# Shaping a minibinder around a helix of ribosomal protein L9

The starting design is a 70-residue minibinder that lays its first and third helices along a long helix of its target, the 50S ribosomal protein L9 from Gulosibacter.

Target sequence: MAKVILTHEVNGLGEAGDVVEVKNGYARNYLVPQGYAVHWTSGGELQVAALRKAREARELKTVEEAKALKASLEAAIVKVYVKAGADGRLFGSVRPADVADAVAEQGIGTIDKRKVIFPAPVKTLGDHFIIVKLGNDIEAKTKLQVIQAR

Starting design: SEEEREKIRRTLRELMEEMRREYENGGFGGFDDSEEFRKFMREMEEAVDNGDFEEAFDLFDEFIEKYFIQ

A model of the two together, with the target as the first chain:
Amino acid sequence: MAKVILTHEVNGLGEAGDVVEVKNGYARNYLVPQGYAVHWTSGGELQVAALRKAREARELKTVEEAKALKASLEAAIVKVYVKAGADGRLFGSVRPADVADAVAEQGIGTIDKRKVIFPAPVKTLGDHFIIVKLGNDIEAKTKLQVIQAR
Amino acid sequence: SEEEREKIRRTLRELMEEMRREYENGGFGGFDDSEEFRKFMREMEEAVDNGDFEEAFDLFDEFIEKYFIQ
Repeated sequence: MAKVILTHEVNGLGEAGDVVEVKNGYARNYLVPQGYAVHWTSGGELQVAALRKAREARELKTVEEAKALKASLEAAIVKVYVKAGADGRLFGSVRPADVADAVAEQGIGTIDKRKVIFPAPVKTLGDHFIIVKLGNDIEAKTKLQVIQAR
Repeated sequence: SEEEREKIRRTLRELMEEMRREYENGGFGGFDDSEEFRKFMREMEEAVDNGDFEEAFDLFDEFIEKYFIQ
């Protein structure tokens, strides 16, 4: 006989969450491979519960960090130094990497350049608005100041 | 914010309580070093109370790796 925890309702056996004893072959050859159950062990049950709670705490910590970075970005003006023509037009546009580098250089924090969103291409000097995605549906509405480099 | 940090602290205390309950009910699947468990729990509690959540996560990971591999 094998003890298993059902992960799905199984007619004639029980509901999800039930601990049941079945023949070893039934567990090994049907319930476990089909994903209807996992083998019950006291050590394994403890590890799952503790790991789930630790994962929950880490997710909350990630949210806390993202919100702190959002506050820092929204309180700051991110300054990017670029070459521009006499009329204030860039010879291209501000790149996501330029923003990420500037955020790090200003000591604001670290952002993923792939999460920098330009509502419109930034092709001129001056003040602009961009969005930095920080995960967990958290975004920072970030003021960008594009400045003529020498 | 303090609200978010309190949620983290509460959740880590729930983790500690789950670990304490299982230890009292026969250990962690055969873990029997009560001094090491009590040391771990004291260090975790201090880190959580002080808001040193990264230390709390490191302590938890070290305990799991050392005593419950795989």

Binder I8, T11, L12 and L15 on helix 1, with F57 and F60 on helix 3, cover a stretch of target built around A50, A54, A57 and L60. Salt bridges flank this strip.

Each variant is compared with its parent, the best design up to that point. All structures and changes in binding here are computed predictions, with nothing measured.

## Along the target's long helix

Binder E18 grazes target L46, A49 and A50, while binder F57 rests on target A57, R58 and K61, and binder F60 on target L51 and A54. Does binding go down with E18F+F57Y+F60W? Yes, predicted binding falls sharply, and no reliable bound structure emerges. Three larger side chains may crowd a close fit, though none can be blamed individually.

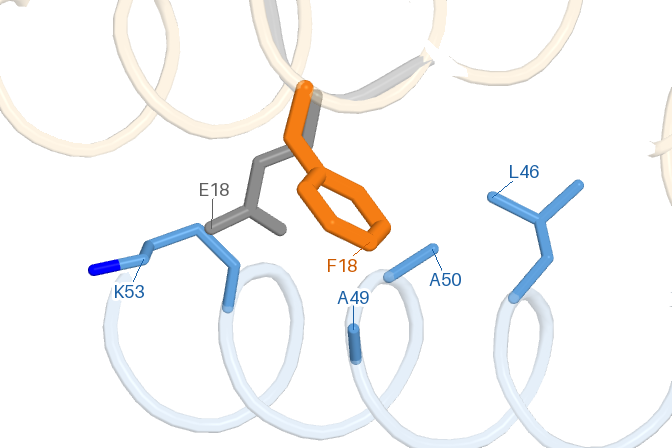
E18F placed on the parent's pose, with the old side chain gray, the new one orange, and target L46, A49, A50 and K53 blue. Dashes in these pictures mark polar contacts in a single prediction; the text goes by what most predictions agree on, which may be fewer bonds.

Binder R5 forms a salt bridge with target E64. Is R5Y better, worse or a tie? Worse, by prediction. The tyrosine finds no lasting contact, so the lost charge pair is the likely cost.

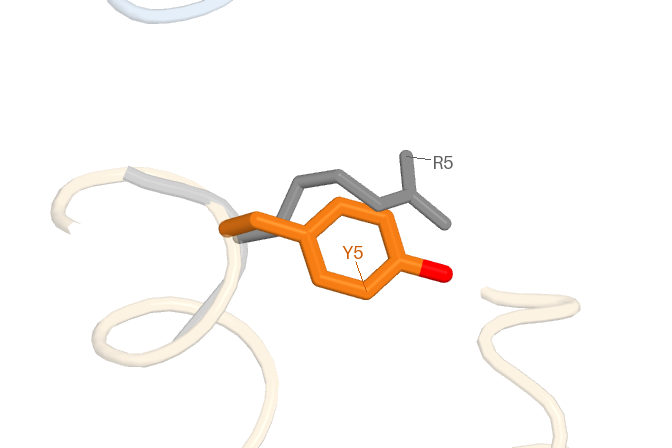
R5Y, with no target residue near enough to draw.

Binder E14 pairs with target K53, binder E18 skims the patch around target A49, and binder F68 touches target Q47. Is E14A+E18S+F68L a better binder than the parent? No, it is predicted to be much poorer, with no dependable placement on the target. Giving up a salt bridge and side-chain surface together may be too much.

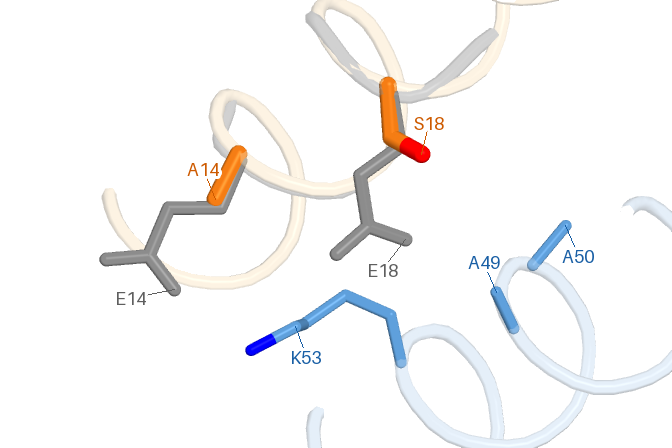
E18S and E14A placed on the parent's pose, beside target A49, A50 and K53.

Binder E4 touches target E64 and pairs with K67, binder K7 brushes target L60, and binder T11 sits among target K53, E56, A57 and L60. Does E4I+K7R+T11V hurt binding? No, it is predicted to help, and this variant becomes the parent.

I4 keeps the contact with target E64 without the K67 salt bridge, R7 settles against target L60, and V11 touches target K53, E56 and A57. Valine swaps threonine's hydroxyl for a methyl, which plausibly suits a surface of alanine and side-chain stems, but the three mutations share the credit.

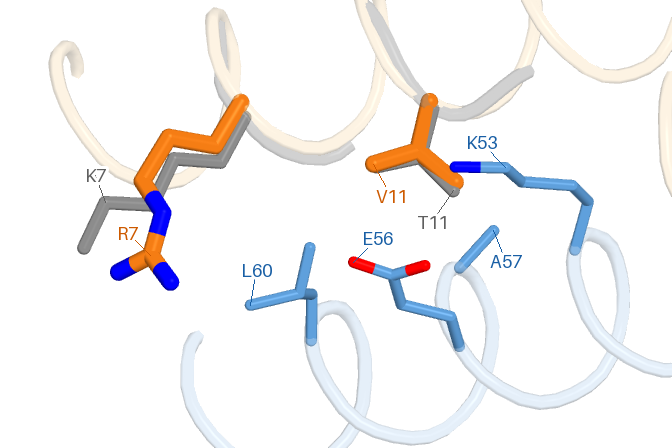
T11V and K7R beside target K53, E56, A57 and L60.

Binder L15 nestles against target A50, K53 and A54. Is L15F an improvement? No, it is a large predicted setback, leaving no convincing bound structure. The target's small alanines let the helices approach closely, probably too closely for a rigid ring here.

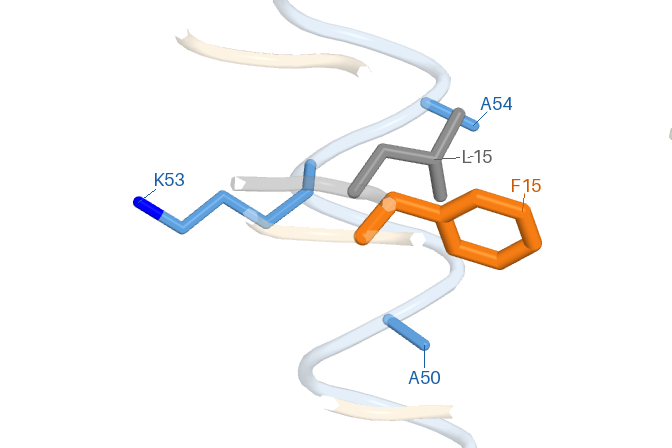
L15F with target A50, K53 and A54.

Binder E22 leans on target L46. How should E22V fare against the parent? Binding is expected to improve, and the mutation is carried forward. V22 touches both target L46 and Q47, while binder I4 and V11 pick up target L60. A nonpolar neighbor likely suits the target's leucine better than a carboxylate does, and the gain comes even though binder E14 now lies near the like-charged target E56.

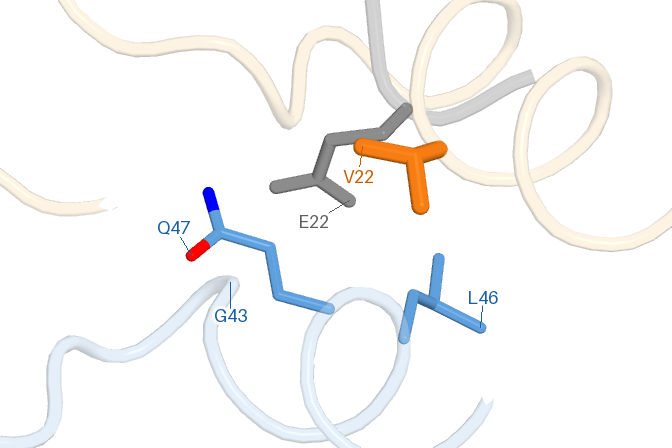
E22V with target G43, L46 and Q47.

Binder I8 fits among target L60, K61 and E64. Does binding drop after I8S? Yes, the predicted drop is steep, and the binder's position becomes uncertain. Small, polar serine presumably cannot replace the hydrophobic surface that isoleucine supplies.

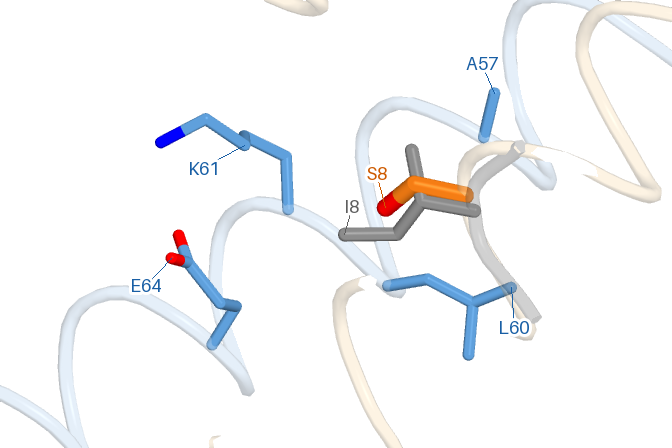
I8S placed on the parent's pose, with target A57, L60, K61 and E64.

## Helix 2 and the binder's tail

Binder F31, on helix 2, has no consistent contact with the target. Does F31E win, lose or tie? It wins in the prediction and joins the parent.

E31 makes no consistent contact either, but other parts shift. Binder R21 gains target L46, and binder F60 gains target A50. In the binder's tail, F68 leaves target A50, and I69 loses its packing and backbone hydrogen bond with target Q47. The effect appears indirect, and the contacts do not reveal its cause.

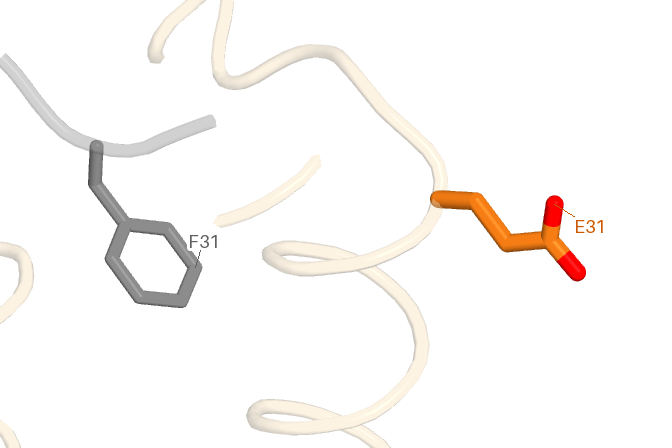
F31E, with no target residue in drawing range.

Binder I69 now rests on target T41. Does I69S make a better binder? No, a poorer one is predicted. S69 holds no regular contact, and binder F60 loses target A50. The isoleucine may help seat the tail.

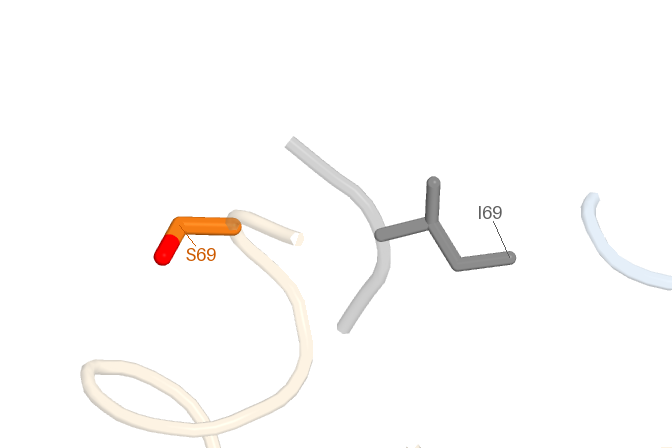
I69S, with no target residue close enough to show.

Does I69N, another replacement for the isoleucine on target T41, hurt binding? Yes, predicted binding suffers. N69 touches target V38 instead, while binder R21 loses target L46 and binder F60 loses target A50. Both polar replacements fall short, suggesting that this position prefers a hydrophobic side chain.

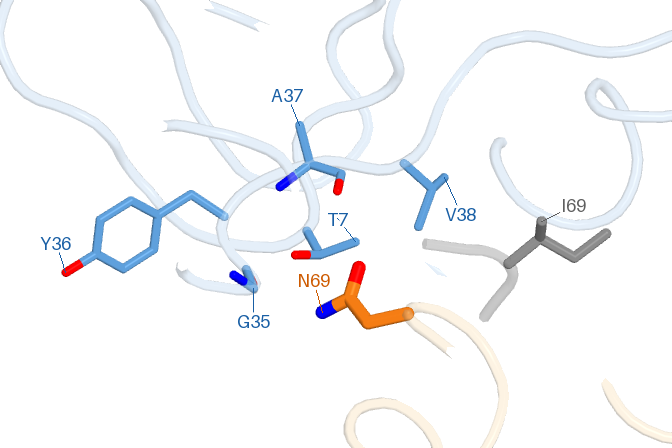
I69N with target T7, G35, Y36, A37 and V38.

In this parent, binder E18 lies on target A49 and A50, binder F68 covers target V38, Q47 and L51, and binder Q70 just reaches target V32 and V38. Does E18Q+F68Y+Q70T improve matters? No, modelled binding regresses.

Q18 keeps both alanines and hydrogen-bonds to the backbone of target L46, and the backbone of T70 bonds to target Q47. However, Y68 only skims Q47, and binder R21 and F60 again lose target L46 and A50, respectively. The new hydrogen bonds seem not to repay the lost packing.

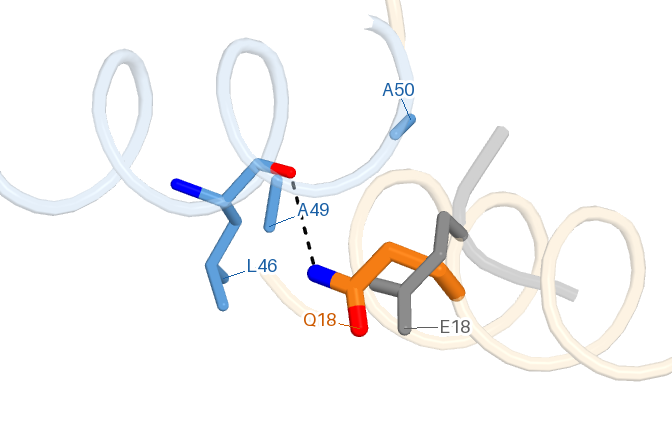
E18Q with target L46, A49 and A50.

## Helix 3 and its charged neighbors

Binder R7 touches target L60, binder F57 covers target A57, R58 and K61, and binder F68 meets target V38, Q47 and L51. What should we expect from R7I+F57Y+F68L? Binding is predicted to be badly impaired, with no trustworthy pose to inspect. F57Y and F68L each recur from an earlier losing combination, but neither is tested alone, so the culprit is unknown.

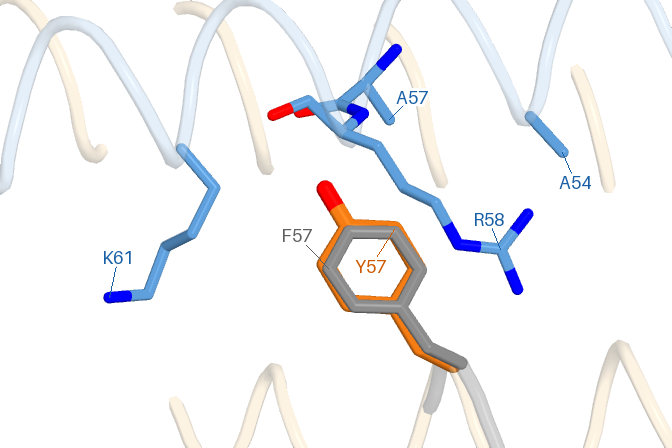
F57Y placed on the parent's pose, with target A54, A57, R58 and K61.

Binder E54 sits near another negative charge, target E65. Does binding go down with E54D? No, it is predicted to stay about level, and the parent keeps E54. The shorter D54 forms a salt bridge with target K61, but such a pair may be worth little at an edge where water competes for both charges.

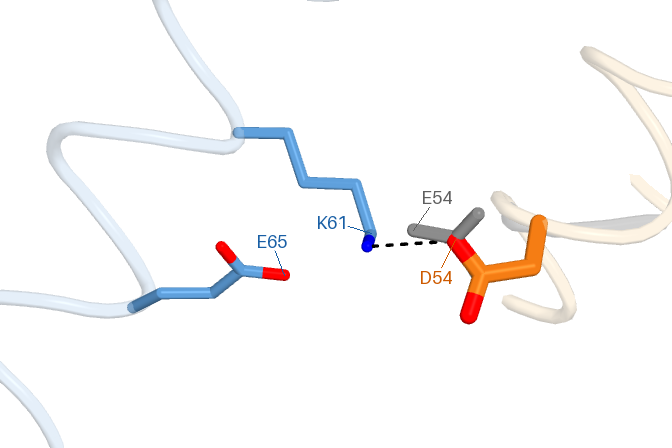
E54D with target K61 and E65.

F57D replaces the binder ring lying across target A57, R58 and K61. Better, worse or even? Far worse, as computed. D57 hardly reaches target R58 and K61, binder F53 loses target K61, and binder R21 loses target L46. Despite its positive charges, this site seems to want a nonpolar surface against its alanine and long side-chain stems.

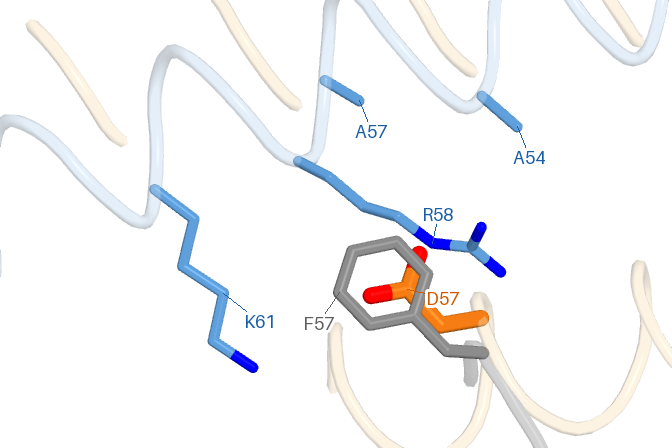
F57D with target A54, A57, R58 and K61.

Binder D61 makes a salt bridge with target R58. Is the D61Q version better than the parent? No, it is expected to bind less well. Q61 still hydrogen-bonds to R58, but binder E18, R21 and F60 lose target A49, L46 and A50, respectively. A neutral partner probably holds this arginine less firmly than a charged one.

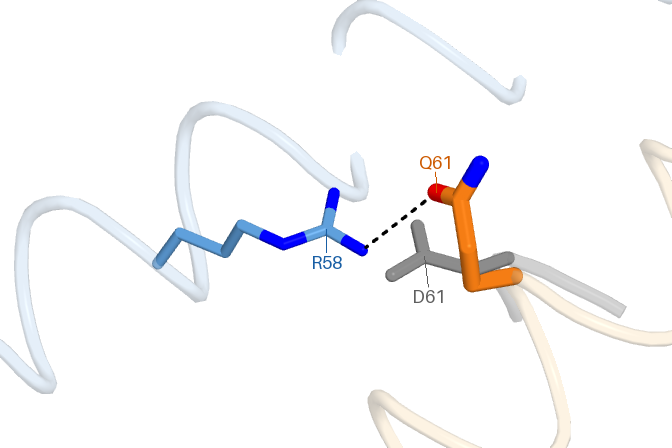
D61Q with target R58.

## The edge of helix 1

Binder E14 pairs with target K53, while binder R21 and N25 both touch target L46. Does E14P+R21Y+N25M harm binding? Yes, the predicted harm is large. Y21 and M25 still touch target L46, and P14 touches target K53 without the salt bridge. Binder E18 takes over that pairing, and binder I4 gains target K67.

The contacts alone do not explain so large a loss. Proline's tendency to disrupt helices is a plausible cause, though this variant does not isolate it.

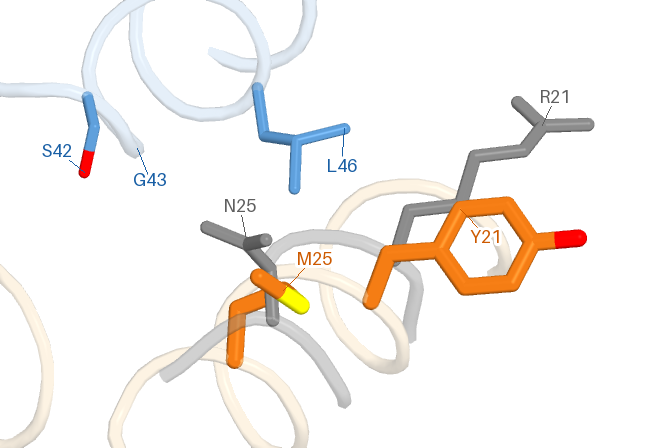
N25M and R21Y with target S42, G43 and L46.

## The interface as a whole

The best design carries E4I+K7R+T11V+E22V+F31E. It is predicted to bind far better than the starting design, with a confidently modelled interface.

Final design: SEEIRERIRRVLRELMEEMRRVYENGGFGGEDDSEEFRKFMREMEEAVDNGDFEEAFDLFDEFIEKYFIQ

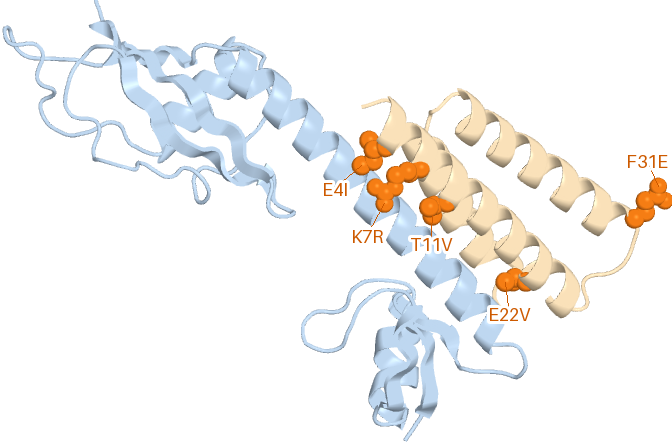
The final complex, with the target pale blue, the binder pale orange and side chains that differ from the start as orange spheres.

The predictions favor a closely fitted hydrophobic strip along the target's alanine-rich helix. Binder I8, L15 and F57 carry it, accompanied by V11, L12 and F60. Size appears to matter as well as chemistry: keep a substantial aliphatic side chain at 8, leucine rather than phenylalanine at 15, and a nonpolar ring at 57.

Toward one end of the strip, they favor valine at binder position 22 against target L46, and a hydrophobic tail with I69 and, less certainly, F68. Along the flanks, they favor keeping binder R5 paired with target E64 and binder D61 with target R58. Away from the interface, glutamate is preferred to phenylalanine at binder position 31.

They argue against polar replacements at binder positions 8, 57 and 69, extra bulk facing the target's alanines, and probably proline within helix 1. A new hydrogen bond or salt bridge is no guarantee of better predicted binding, especially when packing is lost along the way.